# Reading a nanobody interface, mutation by mutation

The target is the dinitrogenase iron-molybdenum cofactor biosynthesis domain-containing protein from Methanobacterium, and the binder is a nanobody.

Target sequence: MGDDQIKNILFPTEDEMGLNSPICPHFGKTPYLTLLKVEDDIIMDLKVFETQGRHAGGHATAAEVVLINDGDVVICGNLGGKAVEILGNGGVQVFSGANGTVSQAFHQWKNEDLKPGSLEPCTEGHH

Starting nanobody: QVQLQESGGGLEQAGDSLRLSCAASGLTLSDYSMGWFRQAPGKEREFVAYIRYNKGSTYYTNSVKGRFTISRDNAKNTVYLQMNSLKPEDTAVYYCARKDPDIPITSFSEFAYWGQGTQVTVSS

Structure prediction before any mutation:
Amino acid sequence: MGDDQIKNILFPTEDEMGLNSPICPHFGKTPYLTLLKVEDDIIMDLKVFETQGRHAGGHATAAEVVLINDGDVVICGNLGGKAVEILGNGGVQVFSGANGTVSQAFHQWKNEDLKPGSLEPCTEGHH
Amino acid sequence: QVQLQESGGGLEQAGDSLRLSCAASGLTLSDYSMGWFRQAPGKEREFVAYIRYNKGSTYYTNSVKGRFTISRDNAKNTVYLQMNSLKPEDTAVYYCARKDPDIPITSFSEFAYWGQGTQVTVSS
């Protein structure tokens, strides 16, 4: 598949420390997104950018930011049903249950240790 | 240099359809993710539709979902916006824009290169 060659993988993160950034547990309220450009499981590039703010028009949600940056995969802790719907409609694969740093979550994903898909968004205590 | 040009705007009645075109010269549009945006008088420019460069995945703002379709014709090097079931609130100048593939963005307003715009007016 064409997807196997290059993937844009996005992580909601608490800060801008790259591979060492902790995964933000709340995707929709993440202060940062960390983008890994990966080719054949090798990290080719890393970029970090702020997703919370009102510095520009067109108020994009975190899920929309993933889409407009051509995200292929989101690796996160938890995300809401609205984000699952937006990402799924845009063809983005979502893997939940990640914790630790970007580096640790990326390793979990490479080892197939994360739950795939948007079938079961987070159901714990979200009221 | 500016290389995007919108066309196809005009005066329509509510319920009508209209197709906008965004043509390029000097670059291959299929290499870029593209967006359509609109700006009504006195308002900020807003996102309308997006098409991804390699997979053709699309995304729409909620107010046009199900009515508007973004598409691409690689042979004509053109991106289209098909607008069905037009409403007076669709009245705006419509712009196409391309995304810089190397620069992450956090707002739809950060697309790199913009066309000059085409006016769409929808009367009730």
């Amino acid at each position: 598949m064409g997807d196997d060659q290059i993937k844009n993988i996005l992580f909601p993160t608490e800060d801008e420390m790259g591979l060492n950034s902790p995964i933000c547990p709340h995707f929709g309220k993440t202060p940062y997104l960390t983008l890994l450009k990966v080719e054949d499981d090798i990290i080719m590039d890393l970029k970090v950018f702020e997703t919370q703010g009102r510095h520009a028009g067109g108020h994009a949600t975190a899920a929309e930011v993933v889409l407009i940056n051509d995200g292929d995969v989101v690796i996160c802790g938890n995300l809401g049903g609205k984000a699952v719907e937006i990402l799924g409609n845009g063809g983005v694969q979502v893997f939940s249950g990640a914790n630790g740093t970007v580096s640790q979550a990326f390793h979990q994903w490479k080892n197939e240790d994360l739950k795939p898909g948007s079938l079961e968004p987070c159901t714990e205590g979200h009221h | 240099q500016v290389q995007l040009q919108e066309s196809g705007g005009g005066l329509e009645q509510a319920g009508d359809s209209l197709r906008l075109s965004c043509a390029a010269s000097g670059l291959t549009l299929s290499d870029y993710s593209m967006g359509w945006f609109r700006q009504a008088p006195g308002k900020e420019r807003e996102f309308v539709a997006y098409i991804r460069y390699n997979k053709g995945s699309t995304y729409y703002t909620n107010s046009v979902k199900g009515r508007f379709t973004i598409s691409r014709d690689n042979a004509k090097n053109t991106v289209y916006l098909q607008m069905n079931s037009l409403k007076p609130e669709d009245t705006a100048v419509y712009y196409c824009a391309r995304k810089d593939p190397d620069i992450p963005i956090t707002s739809f307003s950060e697309f790199a290169y913009w066309g000059q715009g085409t006016q769409v007016t929808v009367s009730s």

The structures and the effects of the mutations are all computed from modelled interfaces, and none of it has been tested by experiment.

## 1. S57N

The first mutant changes one CDR2 residue of the starting nanobody, S57, to asparagine (binder residues are counted straight along the chain). By the model it is about as likely to bind as the start, so the starting design remains the current lead.

In the start, the S57 side chain only grazes the target's G90. N57 is larger and settles against that glycine. The extra contact probably brings little because glycine has no side chain to pack against, so the asparagine has only a small surface to work with.

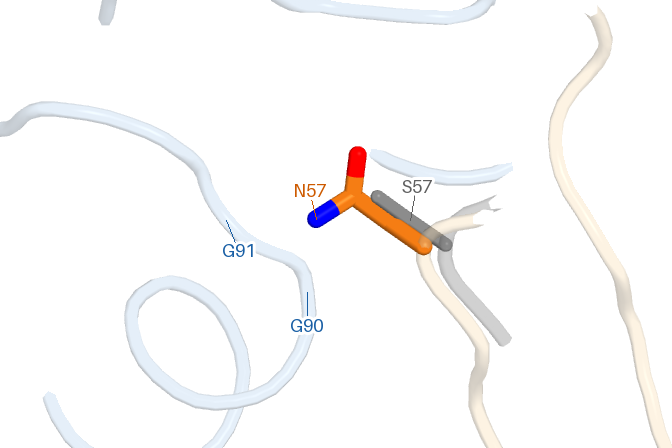
Close-up of S57N beside the target's G90 and G91, with the old side chain in gray, the new one in orange and the target's residues in blue. Dashes in these pictures mark polar contacts in a single prediction; the text goes by what most predictions agree on, which may be fewer bonds.

## 2. K99R

This mutant swaps one positively charged CDR3 residue for another. The model sees no real difference in how likely it is to bind, and the current lead stays as it is.

K99 lies against the target's I68 and N69. R99 makes more specific contacts: its side chain hydrogen-bonds to the backbone of I68 and to N69, and forms a salt bridge with the target's D70. Those look like useful gains on paper, yet the prediction doesn't move. One possible reason is that lysine already supplies the positive charge this acidic spot favors, so arginine changes the details more than the character of the contact.

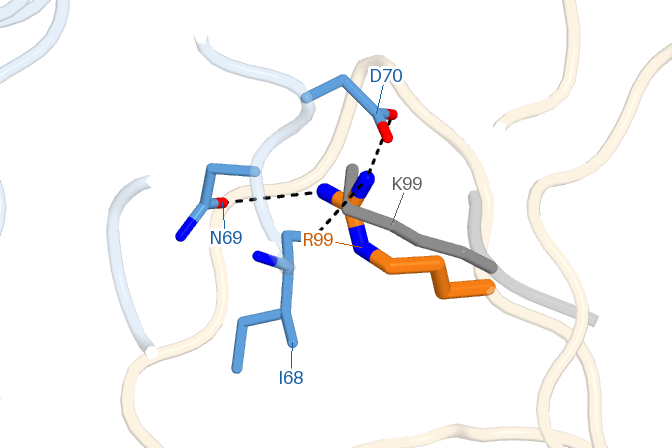
Close-up of K99R with the target's I68, N69 and D70.

## 3. S33N

S33 is in CDR1, and here it becomes asparagine. The mutant is less likely to bind, by the model, and is not carried forward.

The obvious contact survives: S33 hydrogen-bonds to the target's D70, and so does N33. The loss shows up next door, where the binder's Y53 no longer packs on D70. Elsewhere, the binder's D102 picks up a salt bridge with the target's K37, but that doesn't rescue the prediction. The likely reason is size: asparagine is bulkier than serine and may disturb the neighbors that share D70.

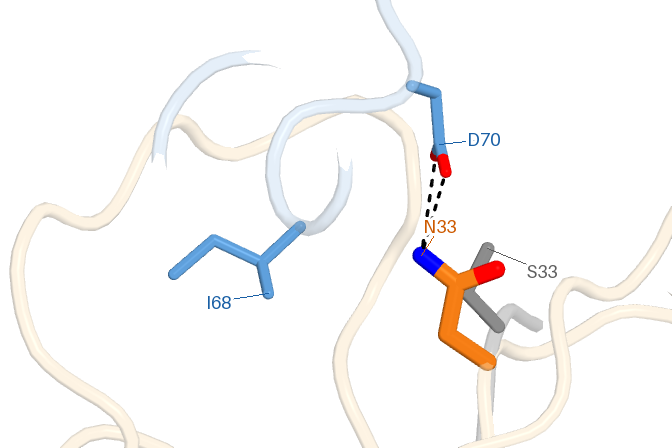
Close-up of S33N with the target's I68 and D70.

## 4. F108V

F108, in CDR3, is cut down to valine. This makes the mutant less likely to bind in the model's view, so the phenylalanine stays in the current lead.

F108 covers a patch made of the target's A60, E64 and I68. V108 loses all three and only brushes G58. Two other binder residues partly compensate, with Y50 hydrogen-bonding to the backbone of I68 and T106 packing on V65, but the prediction still falls. The simplest inference is that valine is too small to replace the broad aromatic surface of phenylalanine.

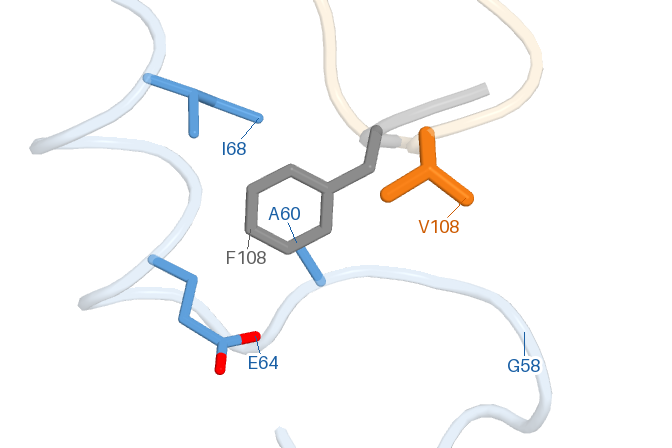
Close-up of F108V with the target's G58, A60, E64 and I68.

## 5. K99S

Back at position 99, the lysine now becomes serine. The model rates this mutant far less likely to bind, and the current lead is unchanged.

The packing of K99 on the target's I68 and N69 can't be compared with anything new, because the model doesn't place S99 reliably. Still, the contrast with K99R is informative. Arginine keeps a long, positively charged side chain and holds level; serine is short and uncharged and does badly. Length, charge or both may matter here, and these two mutants don't separate them.

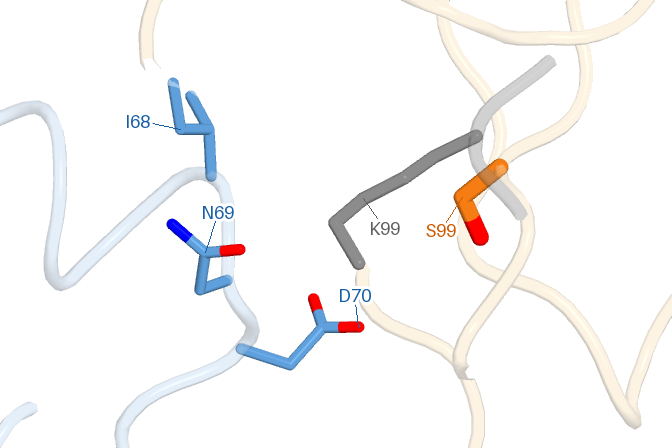
Close-up of K99S with the target's I68, N69 and D70.

## 6. S109T

Serine 109, near the end of CDR3, becomes threonine, which adds one methyl group. The prediction is essentially unchanged, and the mutation is not kept.

That is interesting because contacts do disappear. S109 packs on the target's G57 and hydrogen-bonds to its backbone, while T109 has no lasting contact with the target at all. The binder's Y59 also stops packing on the target's I86. As the prediction holds steady anyway, the S109 contact probably contributes little to it.

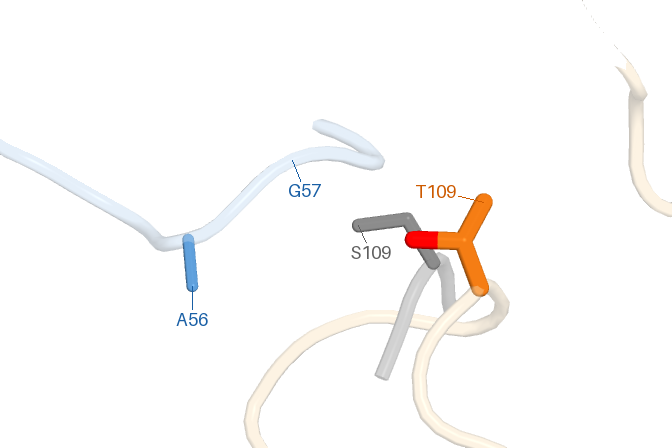
Close-up of S109T with the target's A56 and G57.

## 7. F108I

This is a second aliphatic replacement for F108, one carbon larger than valine. By the model, the mutant is much less likely to bind, and the current lead keeps its phenylalanine.

The model has no trustworthy position for I108, so there are no new contacts to set against the lost packing on the target's A60, E64 and I68. Isoleucine is greasy, as phenylalanine is, but it isn't aromatic or flat. Greasiness alone therefore seems not to be enough. Why isoleucine fares worse than the smaller valine is not something the contacts explain.

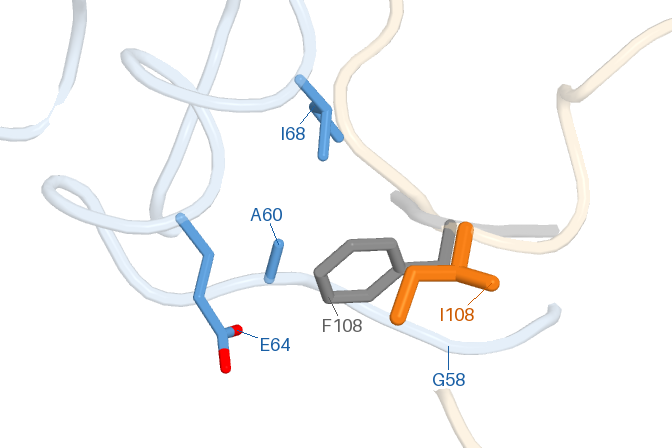
Close-up of F108I with the target's G58, A60, E64 and I68.

## 8. S107G and F108M

Two neighboring CDR3 residues change together: S107 to glycine and F108 to methionine. The pair leaves the mutant far less likely to bind, by the model, and neither mutation is carried forward.

In the current lead, the S107 side chain hydrogen-bonds to the backbone of the target's G57, and F108 packs on A60, E64 and I68. Neither replacement is placed with confidence. Glycine has no side chain with which to make the old hydrogen bond, and methionine is long but not aromatic. Either change could be doing the damage, and this mutant can't say which.

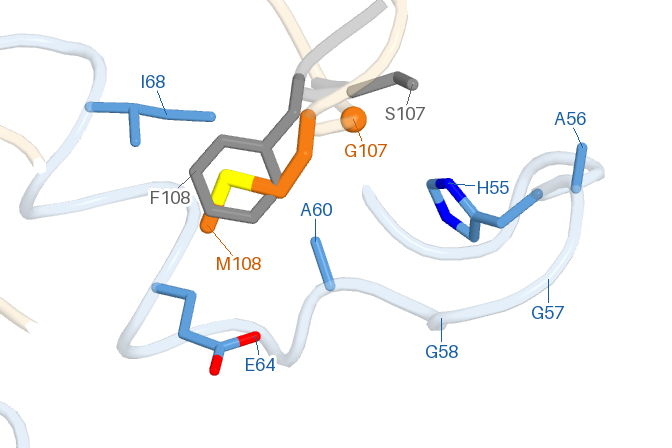
Close-up of S107G and F108M with the target's H55, A56, G57, G58, A60, E64 and I68.

## 9. R52N

R52, in CDR2, becomes asparagine. The mutant comes out less likely to bind in the model, so the arginine stays.

R52 is a busy residue. It packs on the target's D70, hydrogen-bonds to the backbone of D70 and G71, and forms a salt bridge with D72. N52 keeps only a hydrogen bond to D70. The probable reason is charge: asparagine is neutral, so it can't form a salt bridge with an acidic residue, and it is also too short to make as many contacts at once.

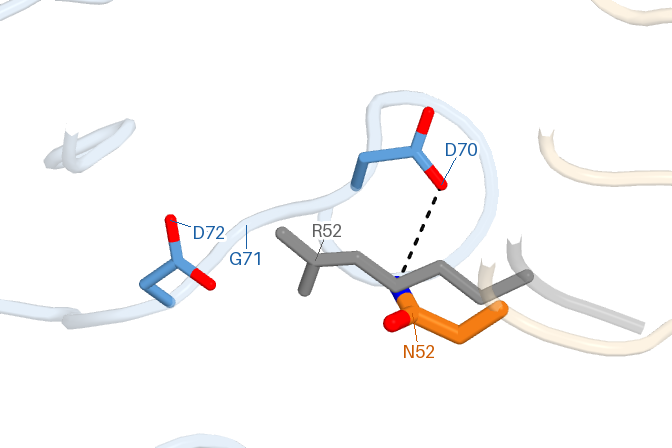
Close-up of R52N with the target's D70, G71 and D72.

## 10. Y59F

Y59 sits in CDR2, and the mutation to phenylalanine removes only its hydroxyl group. This mutant is more likely to bind, by the model, and it becomes the current lead.

Y59 hydrogen-bonds to the target's E64 and packs on E64, L67 and I86. F59 gives up the hydrogen bond and packs on L67 and I68 instead. The likely explanation is polarity: with greasy residues around it, a fully nonpolar ring may suit the spot better than one that carries a hydroxyl, even at the cost of a hydrogen bond.

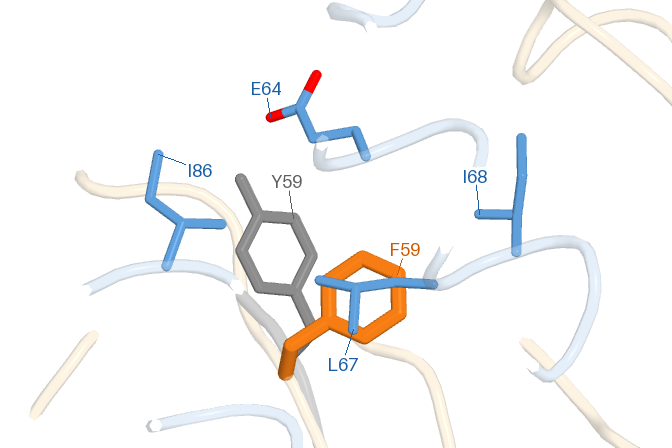
Close-up of Y59F with the target's E64, L67, I68 and I86.

## 11. R52H and D102H

Two histidines go in together, one replacing R52 in CDR2 and the other D102 in CDR3. The model finds this mutant far less likely to bind, and the Y59F design remains the current lead.

R52 still has its full set of contacts with the target's D70, G71 and D72 before the change, whereas D102 only grazes the target's K47. Neither histidine is placed reliably. Histidine is shorter than arginine and is often uncharged, so losing R52 is a plausible cause, in line with R52N. The share that belongs to D102H is unknown.

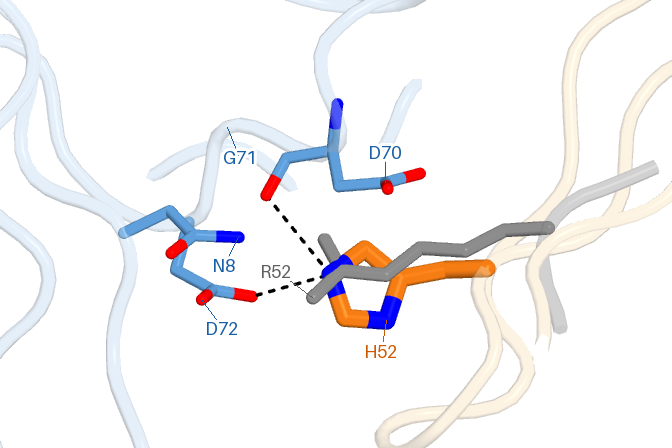
Close-up of R52H with the target's N8, D70, G71 and D72.

## 12. S57N

The first mutation returns, now on top of Y59F. Once again the mutant is about as likely to bind as the current lead, by the model, and S57 is kept.

This time N57 both packs on the target's G90 and hydrogen-bonds to its backbone, where S57 hardly touches G90 and G91. Even with that hydrogen bond, nothing shifts. A polar contact at the edge may simply replace one the residue could make with water, which would leave little net gain.

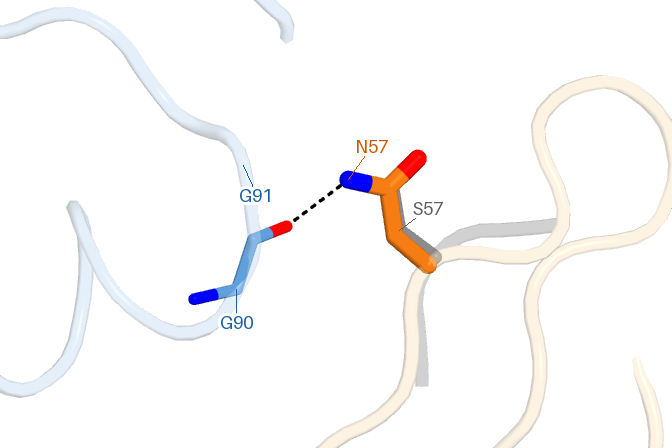
Close-up of S57N, made on the Y59F design, with the target's G90 and G91.

## 13. K99R and S107D

K99R also returns, this time paired with S107D, its CDR3 neighbor. The double mutant is more likely to bind, according to the model, and both mutations enter the current lead.

R99 packs on the target's I68 and N69, hydrogen-bonds to the backbone of I68 and forms a salt bridge with D70, where K99 makes only light contact. At 107, the serine's hydrogen bond to the backbone of G58 gives way to an aspartate that packs on G58 and hydrogen-bonds to the backbone of H59 and A60. The binder's E44 and F108 also gain contacts with H59. Since K99R alone was neutral on the starting design, S107D may matter more, but it is never tried alone, so the credit stays shared.

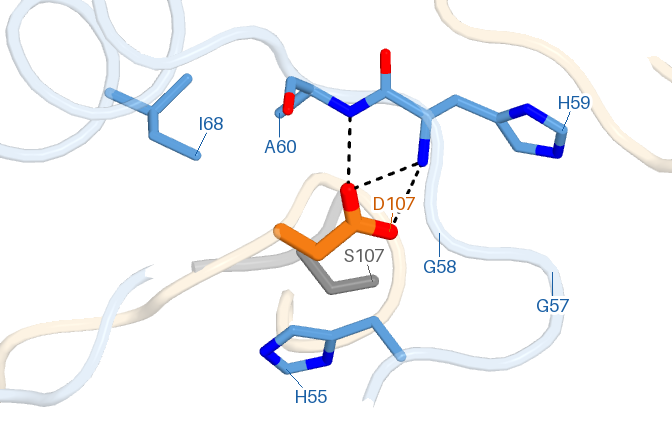
Close-up of S107D with the target's H55, G57, G58, H59, A60 and I68.

## 14. F59L

The phenylalanine at 59 is now traded for leucine. The model calls it even with the current lead, and F59 stays.

F59 packs on the target's L67 and I68, while L59 packs on E64 and L67. Other contacts shift too: S57 gains a hydrogen bond to the backbone of G90, while E44 and F108 lose their contacts with H59 and F111 stops packing on I68. Leucine is nonpolar but not aromatic, so the level result suggests that position 59 needs a greasy side chain more than it needs a ring.

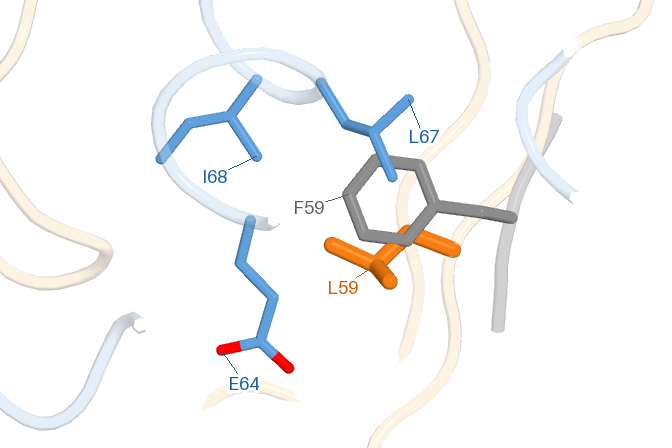
Close-up of F59L with the target's E64, L67 and I68.

## 15. T106A

T106, in CDR3, is trimmed to alanine. The mutant is more likely to bind, by the model, and becomes the current lead.

The direct contacts point the other way. T106 packs on the target's F49 and hydrogen-bonds to H55, whereas A106 makes only faint contact with F49 and its surroundings. Nearby, R99 exchanges its packing on N69 for a hydrogen bond to it, and D107 now packs on H59. Perhaps the smaller side chain lets its neighbors settle better, but the contacts don't really account for the gain.

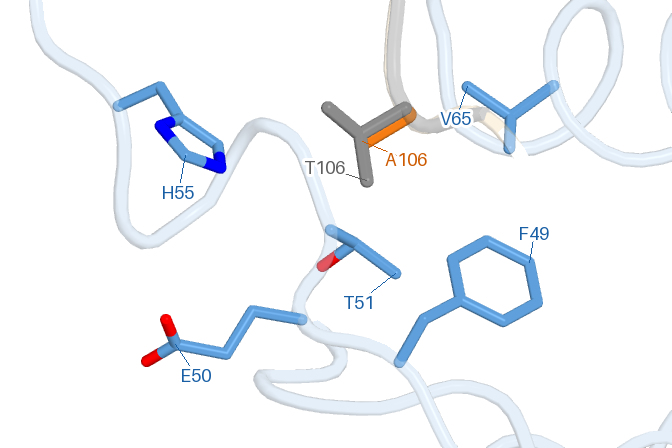
Close-up of T106A with the target's F49, E50, T51, H55 and V65.

## 16. S57N

The same CDR2 mutation is made once more, on the newest lead. The prediction again stays level, and S57 is retained.

As before, S57 barely reaches the target's G90, and N57 hydrogen-bonds to its backbone. The result is now the same in three different backgrounds, which makes it more convincing that this edge contact carries little weight in the model.

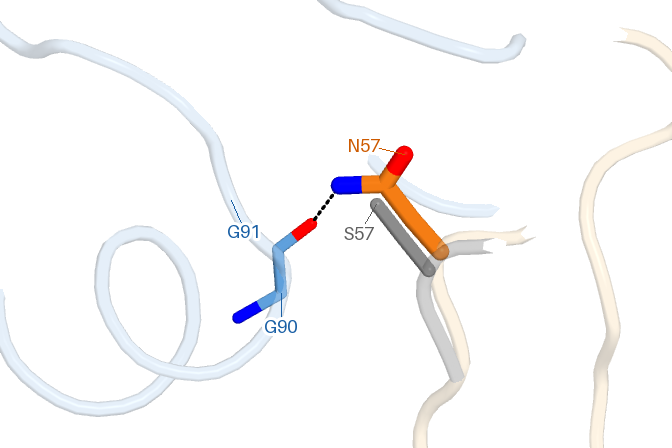
Close-up of S57N, made on the design that includes T106A, with the target's G90 and G91.

## The best design and what this target wants

The best design carries Y59F, K99R, S107D and T106A, and the model rates it far more likely to bind than the starting nanobody.

Best design: QVQLQESGGGLEQAGDSLRLSCAASGLTLSDYSMGWFRQAPGKEREFVAYIRYNKGSTFYTNSVKGRFTISRDNAKNTVYLQMNSLKPEDTAVYYCARRDPDIPIADFSEFAYWGQGTQVTVSS

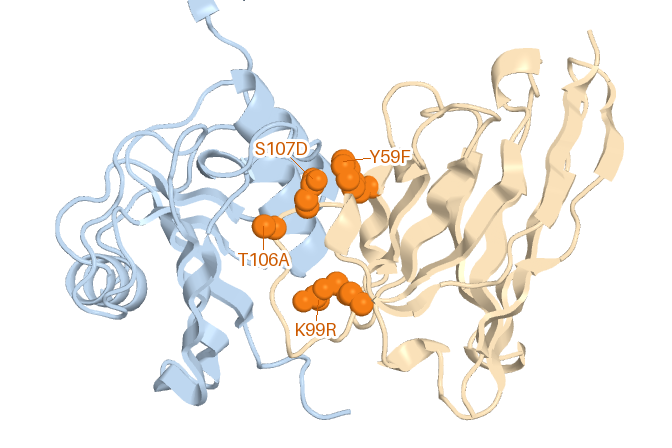
The whole final complex, with the target in pale blue, the binder in pale orange and the side chains that differ from the start shown as orange spheres.

The predictions favor a binder that pairs positive charge with the target's acidic stretch at D70 and D72 and lays greasy side chains over L67 and I68. Position 52 wants arginine: asparagine does worse there, and histidine does much worse, though only alongside D102H. Position 99 wants a long, positive side chain, with lysine and arginine level when compared directly and serine far behind. K55 also forms a salt bridge with D72, but it is never mutated, so its importance is untested.

Position 108 favors phenylalanine. Valine and isoleucine both lose out, and methionine fails in a pair that also changes S107. Position 59 favors a nonpolar side chain, with phenylalanine ahead of tyrosine and leucine level with phenylalanine.

Small changes matter as well. Serine is preferred to asparagine at 33, and alanine to threonine at 106, for reasons the contacts leave open. Aspartate at 107 looks promising, but only in company with K99R. Positions 57 and 109 tolerate the changes tried, so they are poor places to look for gains.

The broader lesson is to avoid counting contacts as if they were all equal. Here a lost hydrogen bond can accompany a better prediction, and a new one can change nothing.